A minibinder against a putative pterin-4-alpha-carbinolamine dehydratase

Let us begin with the surface that the binder covers. It belongs to a putative pterin-4-alpha-carbinolamine dehydratase from Thalassolituus, and it is formed mainly by two helices. Alanines and leucines give it a nonpolar middle, with serine, threonine, asparagine and charged side chains around them. Our minibinder, 93 residues long, lays the face of a beta sheet across these helices. All the structures and all the effects on binding described here come from a predictive model, and none from work at the bench.

The target sequence is: MRRRLSDQELRQALSELSQWHTQLIDEAQSLTRSYPFKNFMAALTFANRIGELAESANHHPQLNVQWGRLDIFWWSHDVGGISTSDVDLARASDALFNTL

The starting binder is: SYLSIDVEGAKSVADMAKAIRAASVDARAESADKLVIDLDVGGKKERVTVDLTKPSRPRVSRKVAPGREVIVTVWAARDKNGNVVVIIVEREN

Co-folded model of the target and the binder:
């Protein structure tokens, strides 16, 4: 079962996820990153890849697709903060991005 | 439900197999482009072969009780630098 990270664990995770930061979205903590792309379709295509990852994990982010940019918000409504799953999926998102 | 995700990057398939074994999952290089992973899916061993020359996203599942199923999905690709990337996603419904 996913669990909430302590403040110390979260700081350690963020030190290794240098392009990610925390952000409150509708009173829920999220682990957030923006990815750059050439155009809208490139961002949307990567959003679909993230969707496939989310479905395989049964853990879903908020996605914001814009011309040349995808914002990903990994969050865990059931644990009151950033979870181990959010960190794992943020790391997997970066890995997937690097295979484009 | 339960979620476990393992993400690894390595310069070669052989190095990736070593990294996966360091995470206590049996794995070996079958060739320069083929990785074999022996997974524990709901208490039963399942073998997954990943061929990096072909698109694939192997999925293995096993019912472990009425209404409960363990599902493992393996993603593998080379990144922009040619490094081998493997993402192993395990969950239980």
């Amino acid at each position: 079962m996913r669990r909430r990270l302590s403040d110390q664990e979260l700081r350690q995770a963020l030190s290794e996820l240098s392009q990610w930061h925390t952000q409150l979205i509708d009173e829920a903590q999220s682990l957030t990153r923006s990815y750059p792309f050439k155009n809208f379709m490139a961002a949307l295509t990567f959003a679909n890849r993230i969707g496939e990852l989310a479905e395989s994990a049964n853990h879903h982010p908020q996605l914001n697709v814009q011309w040349g940019r995808l914002d990903i918000f990994w969050w865990s409504h059931d644990v009151g903060g950033i979870s181990t799953s959010d960190v794992d999926l943020a790391r997997a998102s970066d890995a997937l991005f690097n295979t484009l | 439900s339960y979620l476990s995700i393992d993400v690894e990057g390595a310069k070669s398939v052989a190095d990736m197999a070593k990294a996966i074994r360091a995470a206590s999952v049996d794995a070996r290089a079958e060739s320069a482009d083929k990785l074999v992973i022996d997974l524990d899916v709901g208490g039963k061993k399942e073998r997954v072969t990943v061929d990096l020359t072909k698109p694939s996203r192997p999925r293995v599942s096993r019912k472990v009780a009425p209404g409960r199923e363990v599902i493992v999905t393996v993603w593998a690709a080379r990144d922009k630098n040619g490094n081998v990337v493997v993402i192993i996603v395990e969950r239980e419904n």

In the starting complex, the binder's first strand sets L3 against target A57 and S85, I5 against target D88 and L89, and V7 against target A92. From the fifth strand, R57 forms a salt bridge with target E52. The sixth strand contributes T73, W75, A77 and D79, the seventh contributes V85, V87's neighbours in the sheet aside, I87, V89 and R91, and in the loop between them K80 makes a backbone hydrogen bond with target N98. Each mutant is built on, and compared with, the best design so far, which we will call the incumbent. Mutations are always in the binder.

The first mutant combines W75->Y with V85->S, and computed binding goes down. In the incumbent, W75 on the sixth strand spans both helices, touching target E52, L53 and L96, while V85 on the seventh rests on target T99. The mutant cannot be placed on the target with confidence, so we have no new contacts to read. Both mutations put a hydroxyl group on a smaller side chain, but this pair alone cannot tell us which is responsible.

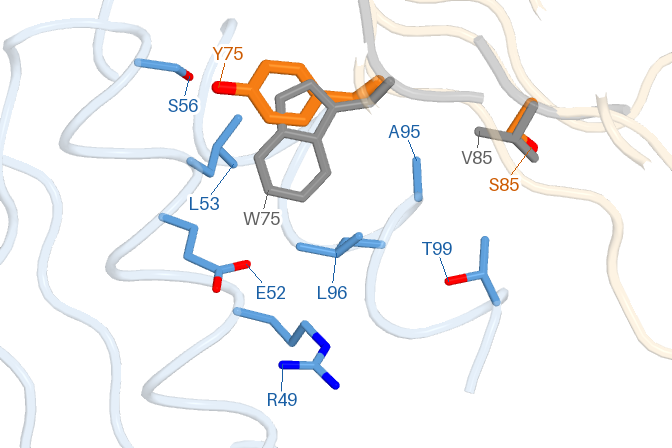
W75->Y and V85->S are laid onto the incumbent's pose near target E52, L53, L96 and T99, with old side chains in gray, new ones in orange and target residues in blue. These views use one predicted model apiece and draw its polar contacts as dashes; the text follows the consensus of the predictions, so the two can differ.

With V89->G, computed binding also falls. This seventh-strand valine sits against target A57, and with glycine there the model finds no reliable arrangement of the complex. An alanine offers only a methyl group, so the binder probably has to supply the bulk that closes the gap. Glycine supplies none, and it also tends to destabilize strands.

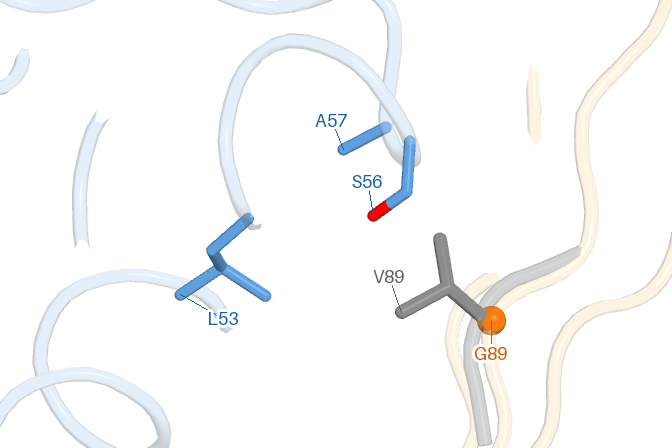
V89->G is overlaid on the incumbent's pose beside target L53, S56 and A57.

Now take V85->S alone, which lowers computed binding. Where valine lay against target T99, serine leaves the binder's position uncertain. The likely loss is nonpolar contact with the threonine's methyl group, perhaps along with valine's preference for strands. Since this mutation does harm by itself, the first mutant gives us no verdict on tyrosine at position 75.

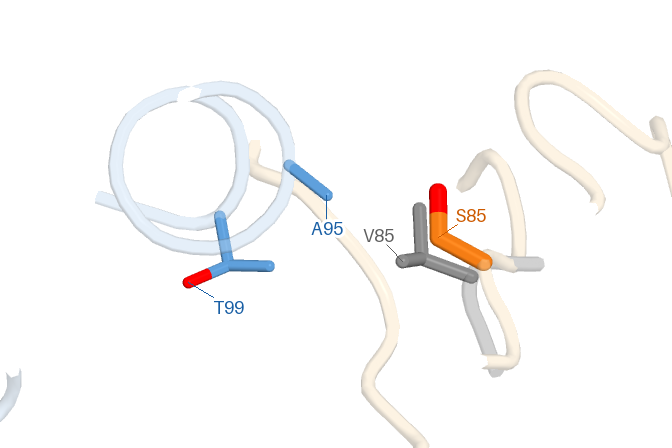
V85->S is shown with target A95 and T99.

L3->K sends computed binding down. The leucine, near the start of the first strand, covers target A57 and S85, whereas the lysine mutant has no dependable placement. Plausibly a flexible chain ending in a charge is a poor partner for these small, uncharged residues.

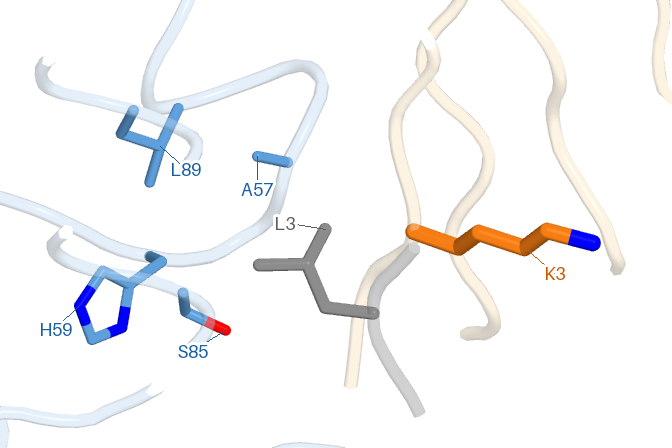
L3->K appears among target A57, H59, S85 and L89.

The next mutant pairs L3->I with V7->Y, and computed binding drops. These first-strand positions originally meet target A57 and S85, and target A92, respectively; afterwards the docking is too uncertain to assign contacts. Isoleucine branches closer to the backbone than leucine, and tyrosine is much larger than valine. Either change of shape could spoil the fit, and we cannot separate them.

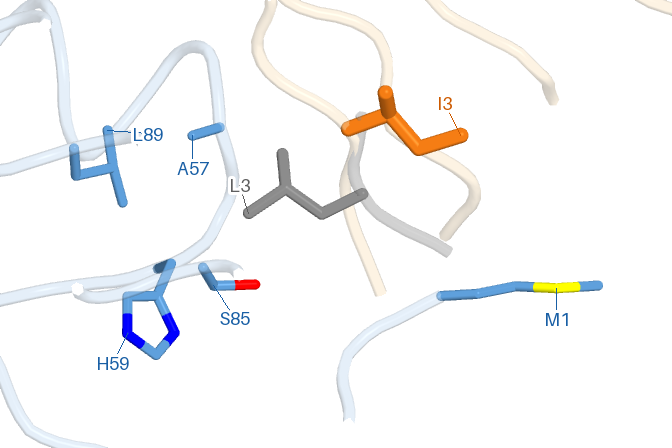
L3->I is shown with target M1, A57, H59, S85 and L89.

For L3->P, computed binding goes down. The leucine's contacts with target A57 and S85 give way to an unresolved complex. Proline lacks the backbone NH used in strand pairing, which may add to the damage. Every mutant that replaces this leucine has lost ground, suggesting that its particular shape matters along with its nonpolar character.

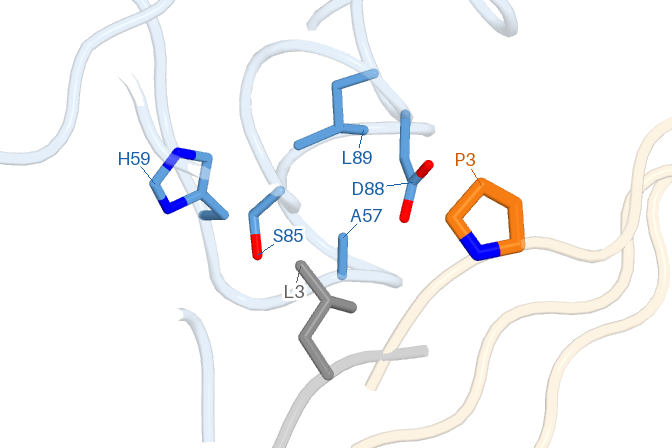
L3->P is superimposed on the incumbent's pose near target A57, S85, D88 and L89.

With W75->F, computed binding goes up sharply. Tryptophan touched target E52, L53 and L96; phenylalanine keeps E52 and L53 and trades L96 for S56, so its contacts now gather on one helix. A reasonable inference is that the smaller, wholly nonpolar ring fits more comfortably against that helix and lets the surrounding sheet settle. This mutant becomes the incumbent, and F75 is carried forward.

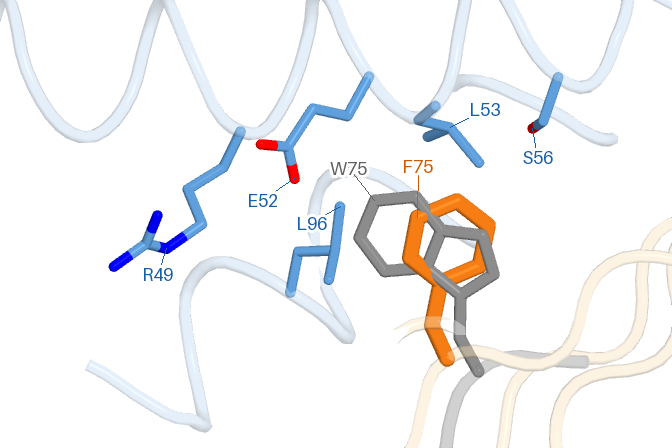
W75->F is shown among target R49, E52, L53, S56 and L96.

Combining A65->G with F75->D brings computed binding far down. A65, on the fifth strand, has no lasting contact with the target, while F75 lies against target E52, L53 and S56. The mutant yields no trustworthy complex. Aspartate is the natural suspect, since it removes the ring and puts a negative charge near target E52, but the glycine could also weaken the binder's fold.

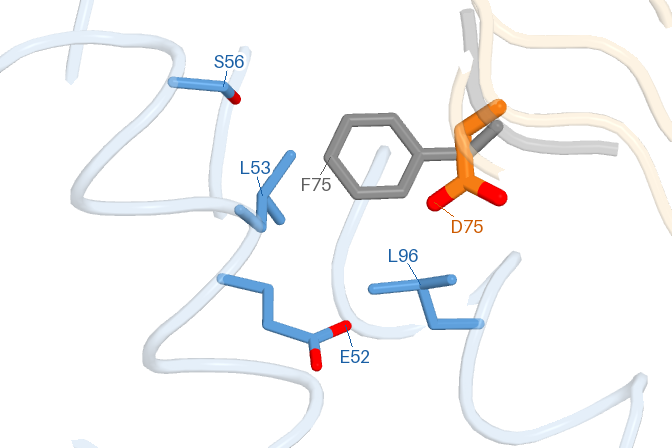
F75->D is laid onto the incumbent's pose beside target E52, L53, S56 and L96.

K80->S produces a steep fall in computed binding. In the present incumbent this loop lysine only grazes target N98 and L100, yet with serine the model no longer knows where to put the binder. Such light contacts do not explain so large a loss, though a change in the loop's shape is one possibility.

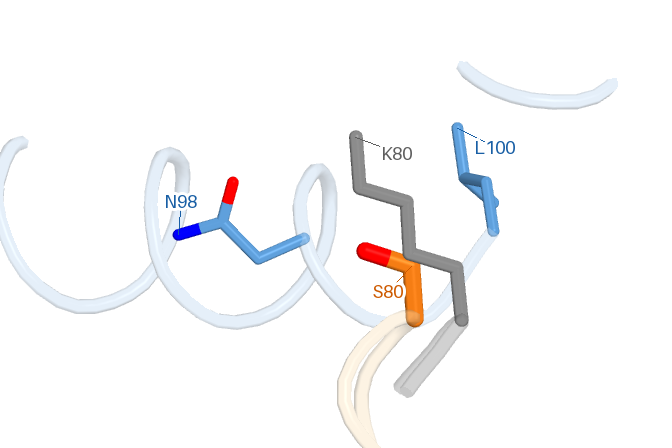
K80->S appears beside target N98 and L100.

Next come I5->V and R91->M together, and computed binding goes down a long way. Binder I5 had rested on target D88 and L89. Binder R91, on the seventh strand, had hydrogen bonded to the backbone of target S56 and lain along target A57 and N58. Neither replacement can be located reliably against the target. Valine shortens the reach of one position, and methionine cannot donate the hydrogen bond at the other, so either or both may be to blame.

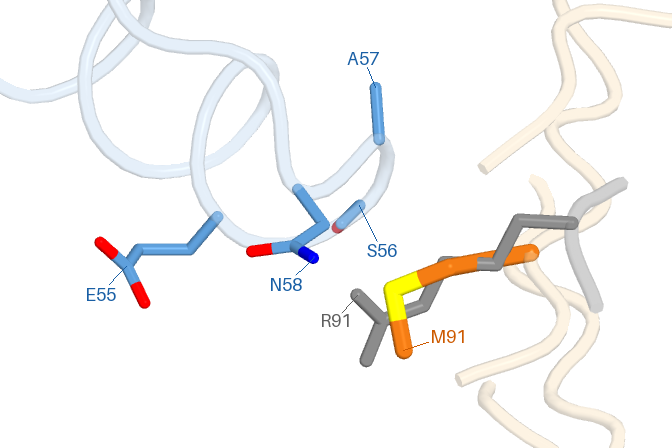
Binder R91->M is shown with target E55, S56, A57 and N58.

Computed binding drops heavily with R78->S. This sixth-strand arginine makes only glancing contact with target T99, and the serine mutant has no settled position on the target. The interface offers little explanation; the arginine may matter through the binder's own structure or charge.

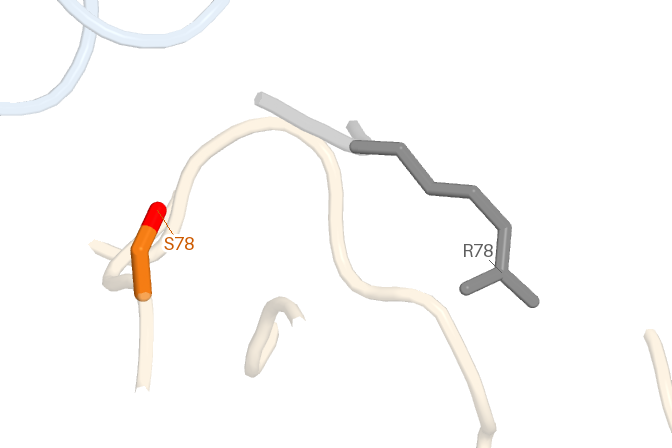
R78->S is overlaid on the incumbent's pose, with no target residue near enough to draw.

I87->L takes computed binding far down. From the seventh strand, the isoleucine fits against target A92, A95 and L96, a nonpolar patch on one helix, and with leucine the complex becomes uncertain. The two side chains have the same atoms, so being hydrophobic is evidently insufficient. Isoleucine's branch next to the backbone probably suits the strand, the shallow patch, or both.

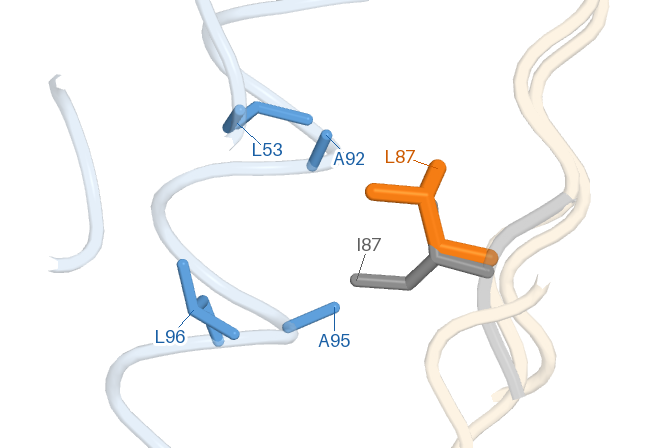
I87->L is shown among target L53, A92, A95 and L96.

With A32->K, computed binding falls by a large margin. The alanine sits in a loop and has no persistent contact with the target, yet the lysine mutant cannot be docked convincingly. The contacts give no reason for this result.

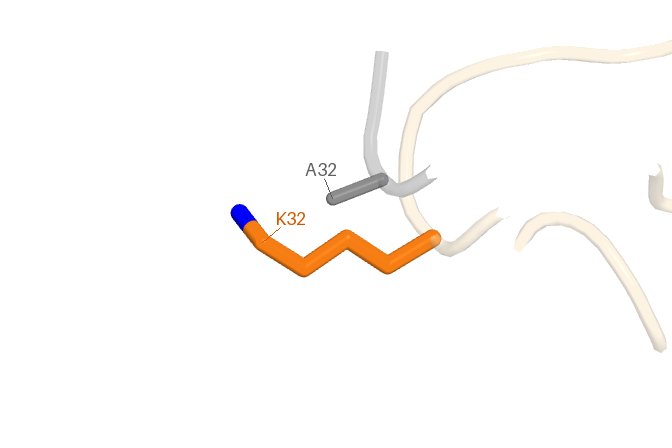
A32->K is shown with no target residue close enough to include.

P58->E raises computed binding. This fifth-strand position makes no steady contact with the target as either proline or glutamate, so the gain is presumably indirect. Removing proline may allow a more regular strand next to binder R57, the salt-bridge partner of target E52, but that is conjecture. The mutant becomes the incumbent, carrying E58 along with F75.

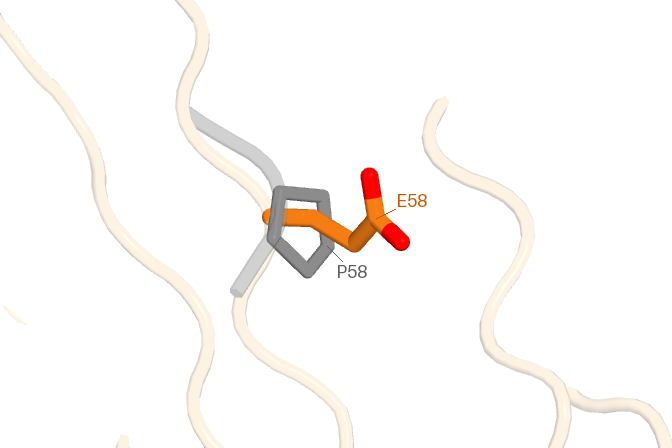
Binder P58->E is shown without target residues, none being near enough to draw.

When G9->Y is paired with A77->G, computed binding goes up. Glycine 9, on the first strand, had no stable target contact, whereas tyrosine lies against target A95 and hydrogen bonds to target N98. On the sixth strand, A77 had pressed on target T99, which the glycine now only brushes. Elsewhere, binder F75 gains contact with target L96. The tyrosine offers an appealing explanation, with a ring for the alanine and a polar group for the asparagine, but losing a methyl at position 77 might also let the sheet sit closer. Neither mutation is tested alone, and both pass into the new incumbent.

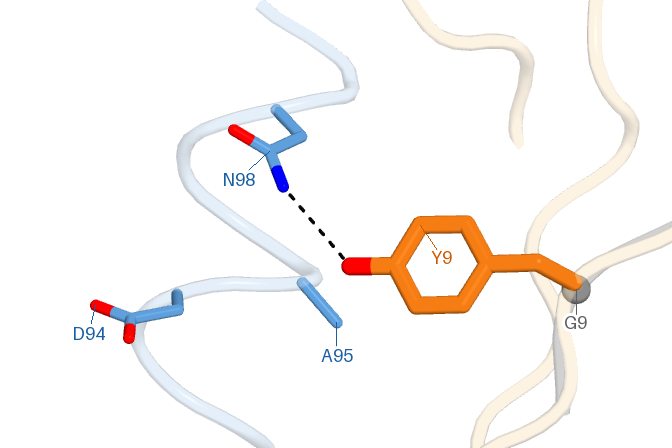
G9->Y is shown with target D94, A95 and N98.

P55->A leaves computed binding essentially unchanged. The loop proline lightly touches target R49 and T99, and alanine retains only the faint contact with R49. These peripheral contacts seem to contribute little, and the incumbent stays, with its proline.

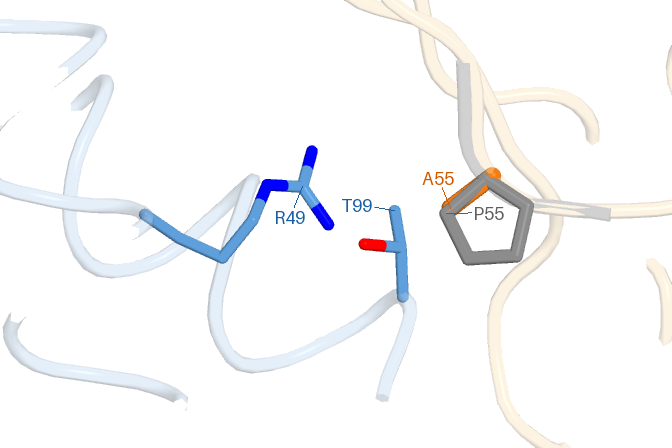
Binder P55->A appears with target R49 and T99.

The best design overall therefore carries G9->Y, P58->E, W75->F and A77->G. Its computed binding is far above that of the starting design, and its interface is predicted with confidence.

Its sequence is: SYLSIDVEYAKSVADMAKAIRAASVDARAESADKLVIDLDVGGKKERVTVDLTKPSRERVSRKVAPGREVIVTVFAGRDKNGNVVVIIVEREN

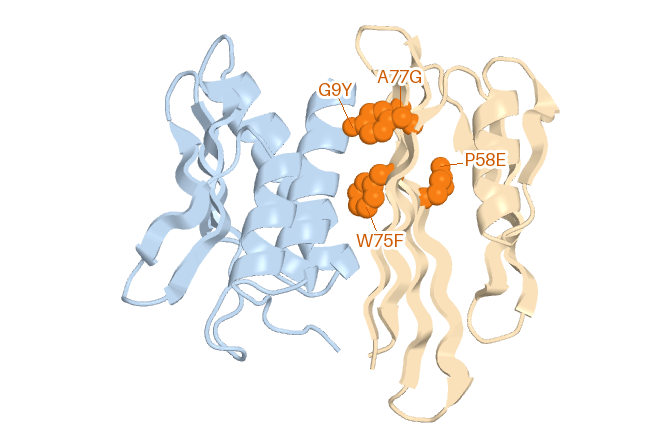
The whole final complex is shown with the target in pale blue, the binder in pale orange and the side chains that differ from the start as orange spheres.

So what does this target want from a binder? The predictions favor a sheet with closely fitted nonpolar side chains across the two helices. The clearest preference is phenylalanine over tryptophan at binder position 75, where the ring finally meets target E52, L53, S56 and L96. Beside it they favor beta-branched residues along the seventh strand: V85 against target A95 and T99, I87 against target A92, A95 and L96, and V89 against target S56 and A57. On the first strand they favor leucine at position 3, over target A57. Binder I5 and V7 continue that nonpolar row, although each was changed only as part of a pair.

Around this middle, the favored design has polar attachments: binder R57 forms a salt bridge with target E52, binder R91 hydrogen bonds to the backbone of target S56, and binder Y9, introduced together with G77, hydrogen bonds to target N98. None of these has been weighed in isolation. Away from the main contacts, the predictions prefer glutamate to proline at binder position 58, and they favor keeping A32, R78 and K80. What they discourage is replacing the nonpolar contact residues with glycine, proline, serine or a charged side chain, and assuming that a swap as modest as isoleucine to leucine will preserve the fit.